The target was the FR47-like protein from Lachnoanaerobaculum.

Target sequence: MKGHAHFFAWRDGEIIGDVSLSGLPRRMNHRAELGITVLKSEWNKGLGSRLLKMAIEYAKSHGIEIINLEVRSDNFRAIHVYEKFGFRKIGTSFAYFKIGDSYIDFDIIYLDLR

Starting minibinder: MKLSREEAIELAKKAIEQVKERAEKDEDPFDFRPIFPEDVSNAKILGPENDGGKITYFFLVEEN

Modelled complex:
């Protein structure tokens, strides 16, 4: 795919979640990066899984073969959802974020749709 | 129930503004910098869903 696709969930005048797929250039255009956000009050109600399903179906229909993303290593809830959908861990990017004097590690994960 | 094309575009603009605002307030748990659409003329509603008596709208914006 070329460009970007962004799904939004809207309720009562506010966005309660979103998911994006961003295509990669030229020789990587069979790949996409995924980003997903769910409003904290909506956690554990299935919205993240719903959005992720929409993005994966979109990816399949637009020639995407590999989806990758980075997720905080301590976000076990999100990691569990990704694993349920077939994502697998490649490795950990240590100290991926620096916020103040603290470091946040991220797991690098991917979904192979082939 | 369908929204008009113009209503879908306006909703998409509001949605993008809210997501950007939340990211600036560090309320985004993924803390990635999503690429936000600049052109929302392709916005479309994927349909409402009833979730325990609350109506949730899903919509899609594509940008090339």
């Amino acid at each position: 795919m070329k460009g970007h696709a962004h799904f939004f969930a809207w309720r009562d005048g506010e966005i309660i979640g979103d998911v994006s797929l961003s295509g990669l250039p030229r020789r990587m255009n069979h790949r996409a990066e995924l980003g997903i956000t769910v409003l904290k009050s909506e956690w554990n109600k299935g919205l993240g899984s719903r959005l992720l399903k929409m993005a994966i179906e979109y990816a399949k229909s637009h020639g995407i073969e590999i989806i990758n993303l980075e997720v905080r290593s301590d976000n076990f809830r999100a990691i569990h959802v990704y694993e349920k959908f077939g994502f697998r861990k490649i490795g950990t990017s240590f100290a991926y974020f620096k916020i103040g004097d603290s470091y946040i590690d991220f797991d690098i994960i991917y979904l192979d749709l082939r | 129930m369908k929204l008009s094309r113009e209503e879908a575009i306006e909703l998409a603009k509001k949605a993008i503004e809210q997501v950007k605002e939340r990211a600036e307030k560090d309320e985004d748990p993924f803390d990635f910098r999503p690429i936000f659409p600049e052109d929302v003329s392709n916005a479309k509603i994927l349909g409402p869903e009833n979730d325990g008596g609350k109506i949730t709208y899903f919509f899609l914006v594509e940008e090339n």

All structures were modelled, and whether binding rose, fell or held was computed rather than measured.

## Variant 1: positions 22 and 30

Lysine in place of the binder's Arg22 and valine in place of Phe30 left predicted binding about level with the starting design, the first reference. Lys22, in the helix, kept the salt bridge to target Glu14 but lost arginine's hydrogen bond to the Ile15 backbone. Loop residue Phe30 had only grazed the target, so shrinking it probably sacrificed little.

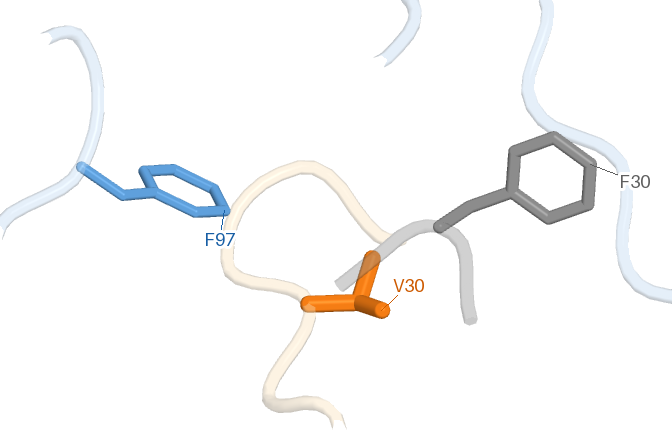
Valine in place of Phe30 near target Phe97, with the old binder laid onto the new pose, the old side chain gray, the new orange and the target blue. Each close-up shows one of several predicted models, with close polar atoms joined by dashes; the text counts only contacts that most of the models share.

## Variant 2: positions 22 and 57

Glutamate in place of Arg22, with proline in place of Tyr57, brought a large predicted loss. The binder could not be placed reliably. Tyr57, in its second strand, had lain against target Trp10 and hydrogen-bonded to it backbone to backbone. Proline lacks the amide hydrogen for strand pairing, and Glu22 would repel target Glu14, so either could have been responsible.

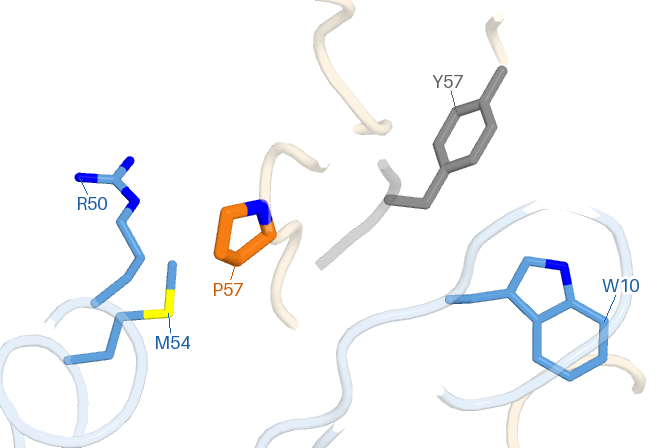
Proline in place of Tyr57, laid onto the reference pose, with target Trp10, Arg50 and Met54.

## Variant 3: positions 49 and 58

With aspartate in place of Glu49 and glutamate in place of Phe58, the design was expected to be a much weaker binder. No dependable pose emerged. Phe58, on the second strand, had nestled among target Ala9, Leu47, Arg50, Leu51 and Met54, a mostly hydrophobic patch where burying a carboxylate would be costly. The shorter Asp49 may also have strained the salt bridge to target Arg50.

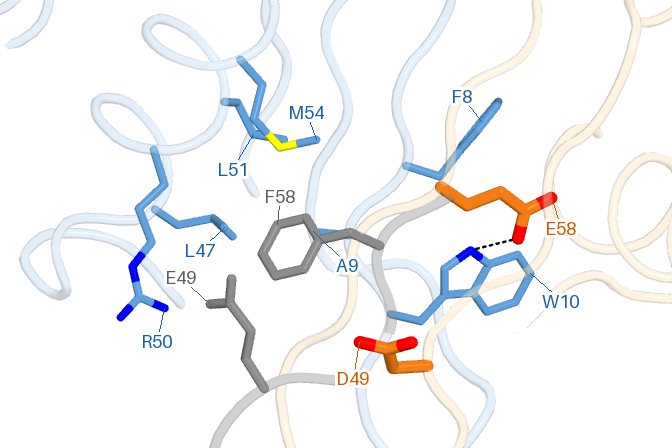
Glutamate in place of Phe58 and aspartate in place of Glu49, with target residues including Leu47, Arg50, Leu51 and Met54.

## Variant 4: positions 11 and 58

Serine in place of Leu11 and aspartate in place of Phe58 produced a large predicted loss. The docking was again uncertain. A second acid at 58 reinforced the suspicion that this patch needs a hydrophobic partner, although serine also removed the helix side chain that Leu11 had rested against target Trp10.

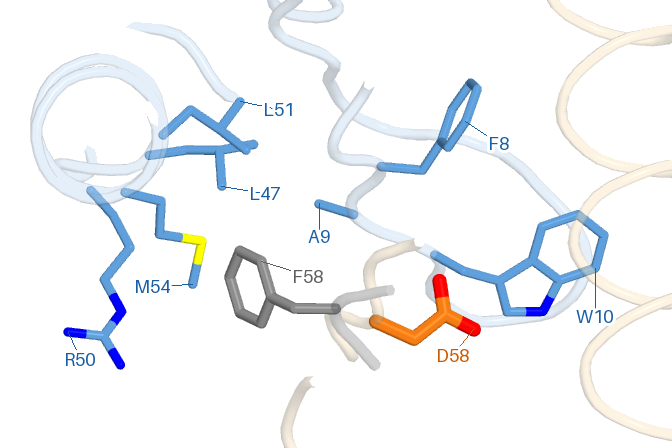
Aspartate in place of Phe58, laid onto the reference pose, with target residues including Ala9, Leu47, Leu51 and Met54.

## Variant 5: positions 22 and 59

Tyrosine in place of Arg22 and leucine in place of Phe59 made little difference to predicted binding. Tyr22 exchanged the polar bonds to target Glu14 and Ile15 for contact with Leu39, suggesting that the salt bridge was replaceable. On the second strand, Leu59 lost touch with target Ile15 but retained both the backbone bond and the side-chain contact with Phe8.

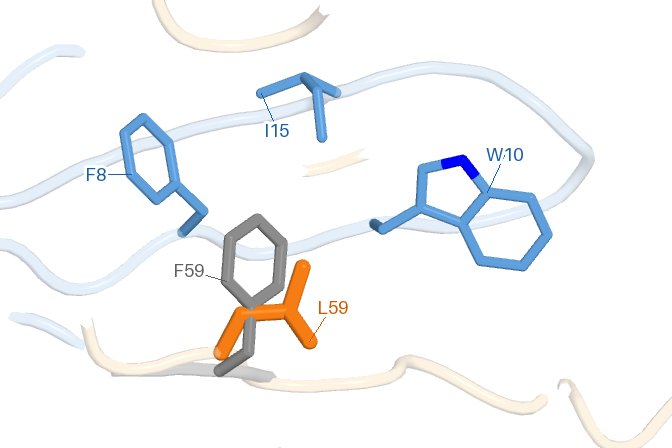
Leucine in place of Phe59, with target Phe8, Trp10 and Ile15.

## Variant 6: positions 47 and 49

Serine in place of Gly47 and glutamine in place of Glu49 gave a predicted gain, and this variant became the reference. Both lay in the binder's first strand. Gln49 turned the salt bridge with target Arg50 into a hydrogen bond, and binder Phe32 picked up contact with target Phe97. Position 47 made no lasting contact before or after, but serine may have steadied the strand, being less flexible than glycine.

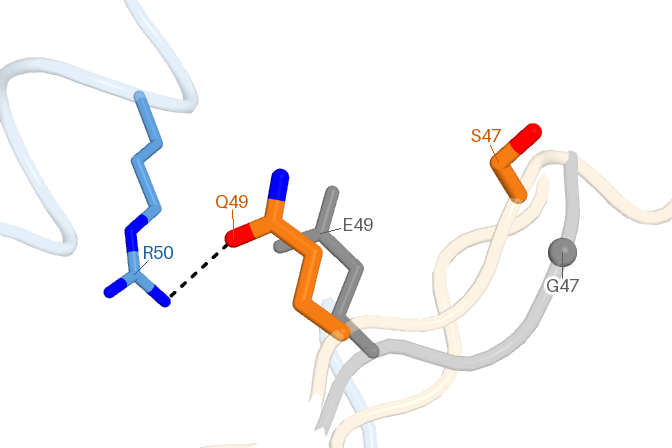
Glutamine in place of Glu49 and serine in place of Gly47, with target Arg50.

## Variant 7: positions 51 and 59

A large predicted loss followed from glutamate in place of Asp51 and serine in place of Phe59. The model found no convincing pose. Asp51 had formed a salt bridge with target Arg11, and glutamate preserved its charge. Serine was the likelier cause, being too small and polar to cover target Phe8 and Ile15 as Phe59 had.

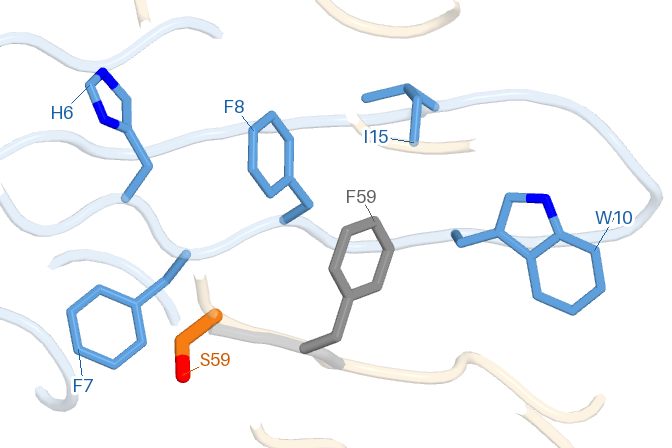
Serine in place of Phe59, with target residues including Phe8, Trp10 and Ile15.

## Variant 8: positions 31, 43, 49 and 56

This variant combined asparagine in place of Asp31, valine in place of Ala43, glutamate in place of Gln49 and isoleucine in place of Thr56. It was expected to be a stronger binder and became the reference.

Ile56 traded a hydrogen bond to target Arg11 for packing against Ala9, Arg11 and Ile16, and its branched side chain is well suited to a strand. Glu49 restored the salt bridge to target Arg50. Asn31 only brushed target residues 35 to 37, and Val43 stayed clear of the target. No single substitution could be credited.

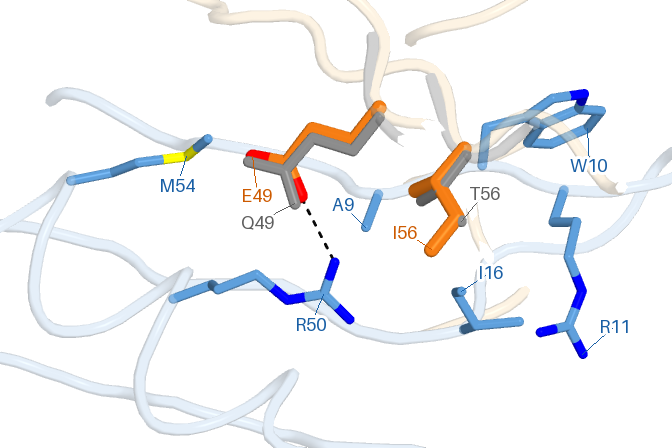
Isoleucine in place of Thr56 and glutamate in place of Gln49, with target residues including Ala9, Arg11, Ile16 and Arg50.

## Variant 9: position 48

Valine in place of Pro48 yielded a predicted gain on its own and was carried into the reference. Neither residue made steady contact with the target, so the effect was probably indirect: valine supplies an amide hydrogen and favors strand geometry, which may have regularized the first strand. Elsewhere, binder Gln18, Arg22 and Phe58 gained packing against target Trp10, Ile15 and Arg50 respectively, while some contacts with target His4 and Ala9 disappeared.

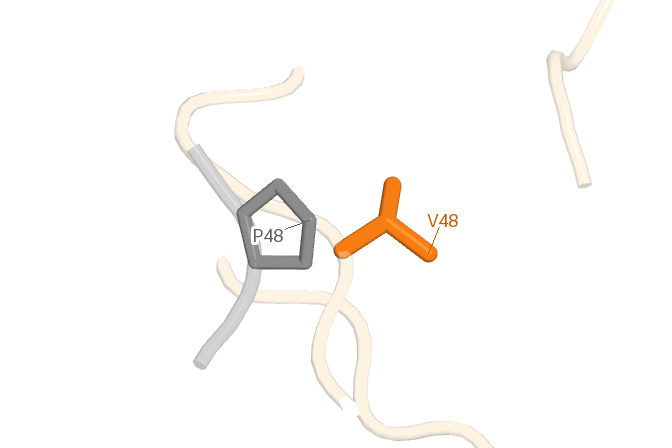
Valine in place of Pro48, with no target residue near enough to draw.

## Variant 10: positions 19 and 59

Isoleucine in place of Val19, together with threonine in place of Phe59, was expected to make a far weaker binder. The pose shifted. Ile19, in the helix, added target Phe8 to its contacts with Ile15 and Asp18. Thr59, however, lost both the backbone bond and the packing with Phe8 and touched target Phe7 instead, suggesting that the strand had slipped from its pairing.

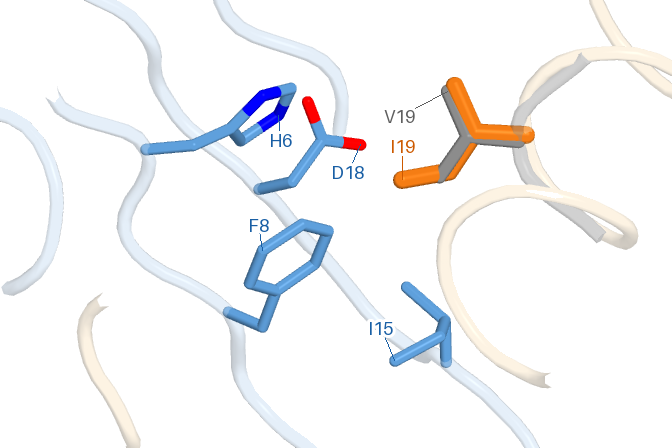
Isoleucine in place of Val19, with target His6, Phe8, Ile15 and Asp18.

## Variant 11: positions 30, 35, 47 and 57

The substitutions were tryptophan in place of Phe30, valine in place of Ile35, proline in place of Ser47 and phenylalanine in place of Tyr57. The predicted loss was large.

Trp30 left target Glu70 for a hydrophobic area including Ile36, Val38 and Val81. Val35 added backbone bonds to target His4 and His6, and Phe57 preserved the interactions with Trp10. These contacts did not explain the loss. Pro47 may have distorted the first strand, or the bulky tryptophan may have dragged its loop out of position.

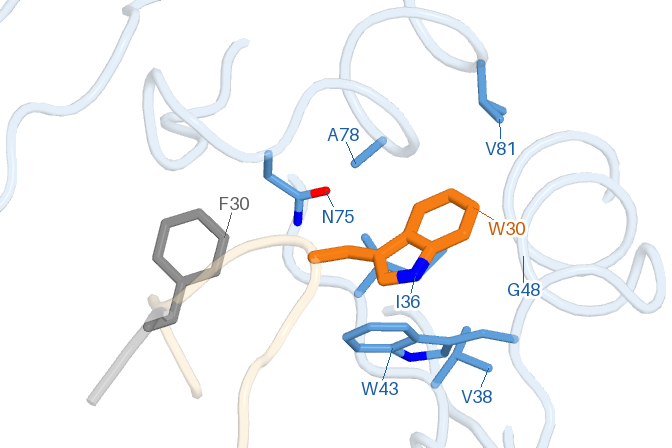
Tryptophan in place of Phe30, with the old binder laid onto the new pose and target residues including Ile36, Val38, Ala78 and Val81.

## Variant 12: positions 59 and 63

Predicted binding fell steeply with isoleucine in place of Phe59 and alanine in place of Glu63. Both positions kept their backbone bonds, to target Phe8 and His4 respectively, but Ile59 no longer packed against Phe8. Since leucine had maintained that contact, shape may have mattered here as well as hydrophobicity, though a contribution from Ala63 could not be excluded.

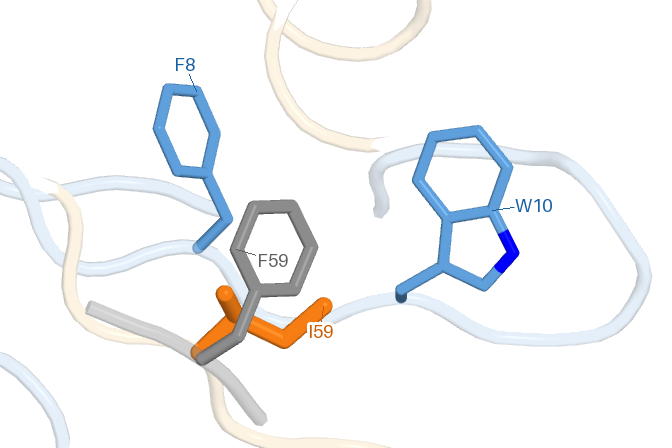
Isoleucine in place of Phe59, with target Phe8 and Trp10.

## Variant 13: positions 11 and 49

Histidine in place of Leu11 and isoleucine in place of Glu49 resulted in a large predicted loss. His11 still lay against target Trp10, but offered the ring a more polar partner. Ile49 could form neither the salt bridge of glutamate nor the hydrogen bond of glutamine, and scarcely reached target Arg50. Either change could have accounted for the drop.

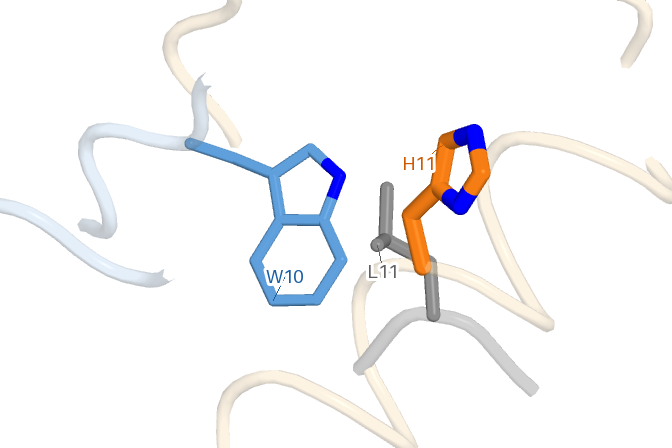
Histidine in place of Leu11, beside target Trp10.

## Variant 14: positions 30 and 37

With isoleucine in place of Phe30 and alanine in place of Pro37, predicted binding was essentially unchanged, and the reference stood. These loop positions gave up their packing on target Glu70 and His6 respectively. New salt bridges, from binder Asp28 to target Arg72 and from binder Arg33 to target Asp18, may have compensated.

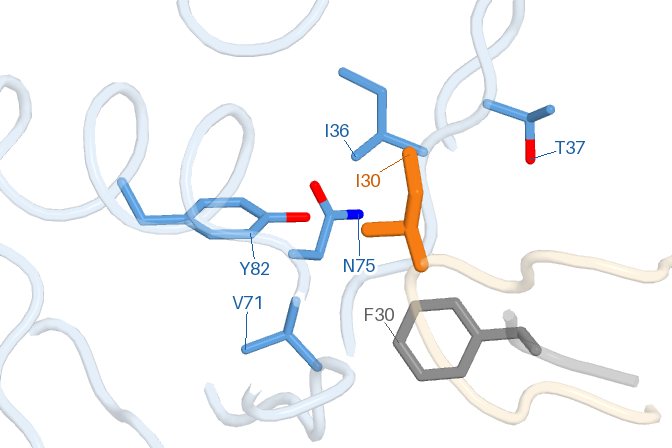
Isoleucine in place of Phe30, with the old binder laid onto the new pose and target residues including Thr37, Val71 and Asn75.

## Variant 15: positions 40 and 62

Proline in place of Val40 and asparagine in place of Glu62 led to a predicted gain, making this the reference. At the end of the second strand, Asn62 kept the hydrogen bond to target Tyr58 and packed against Ala5 instead of the tyrosine, a setting that may suit a shorter, neutral side chain. Pro40 had no steady target contact but could have stiffened its loop. Binder Val19 and Phe59 also gained contacts with target Phe8 and Trp10 respectively.

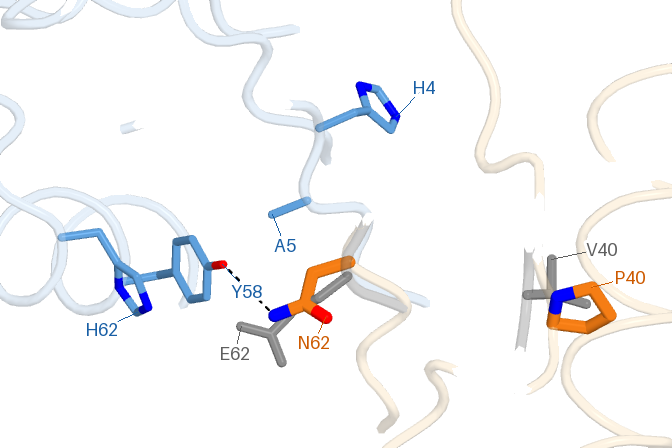
Asparagine in place of Glu62 and proline in place of Val40, with target His4, Ala5, Tyr58 and His62.

## Variant 16: positions 30 and 57

Given tyrosine in place of Phe30 and proline in place of Tyr57, the design was expected to be a much weaker binder. Its placement was unreliable. Phe30 had rested on target Arg72, but that position had tolerated substitutions before. As in variant 2, suspicion fell on Pro57 disrupting the backbone pairing with target Trp10.

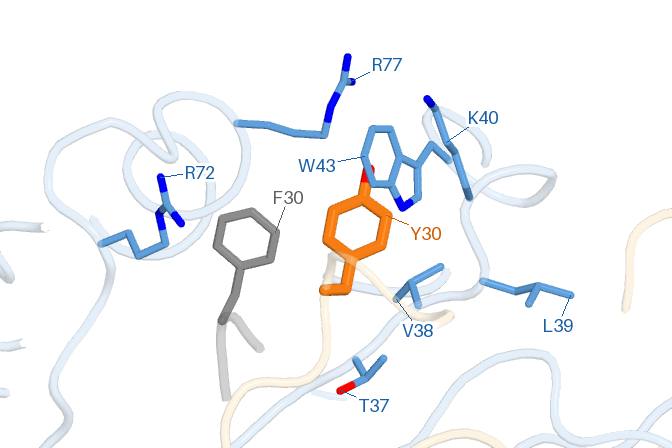
Tyrosine in place of Phe30, laid onto the reference pose, with target residues including Thr37, Val38 and Arg72.

## The final design and the target's preferences

Variant 15 was the best overall, with a large predicted gain over the start and a confidently modelled interface. It carried Asn31, Pro40, Val43, Ser47, Val48, Ile56 and Asn62.

Final sequence: MKLSREEAIELAKKAIEQVKERAEKDEDPFNFRPIFPEDPSNVKILSVENDGGKIIYFFLVNEN

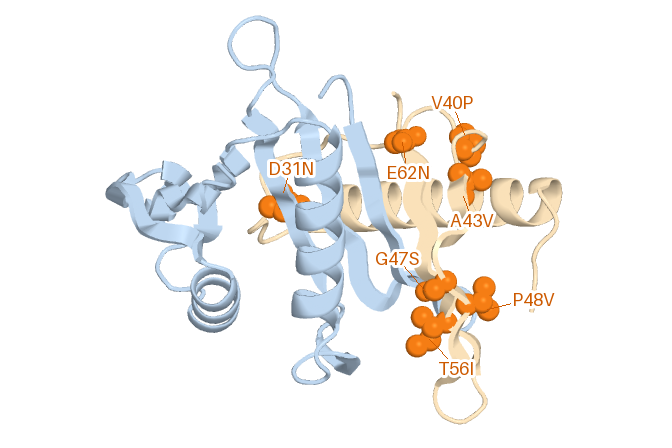
The whole final complex, with the target pale blue, the binder pale orange and side chains that differ from the start as orange spheres.

The predictions favored an unbroken strand pairing, with the backbones of binder residues 57, 59, 61 and 63 bonded to target Trp10, Phe8, His6 and His4. Along that strand, they favored phenylalanine at 58 for the patch around target Leu47, Leu51 and Met54, and phenylalanine or possibly leucine at 59 against Phe8. The best design also had hydrophobic Ile56 and Leu60, and Asn62 bonded to target Tyr58.

Around this core, the favored designs covered target Trp10 with Leu11, met target Arg50 with glutamate or glutamine at 49, and paired target Arg11 with Asp51. Positions 22 and 30 were more forgiving. Valine at 48 suggested that supporting the binder's own fold can help without any direct contact.

The predictions argued against proline at 47 or 57, acids at 58, serine, threonine or isoleucine at 59, and polar residues at 11. Each was tested only alongside other substitutions, so the firmest warnings were the repeated ones, at 57, 58 and 59.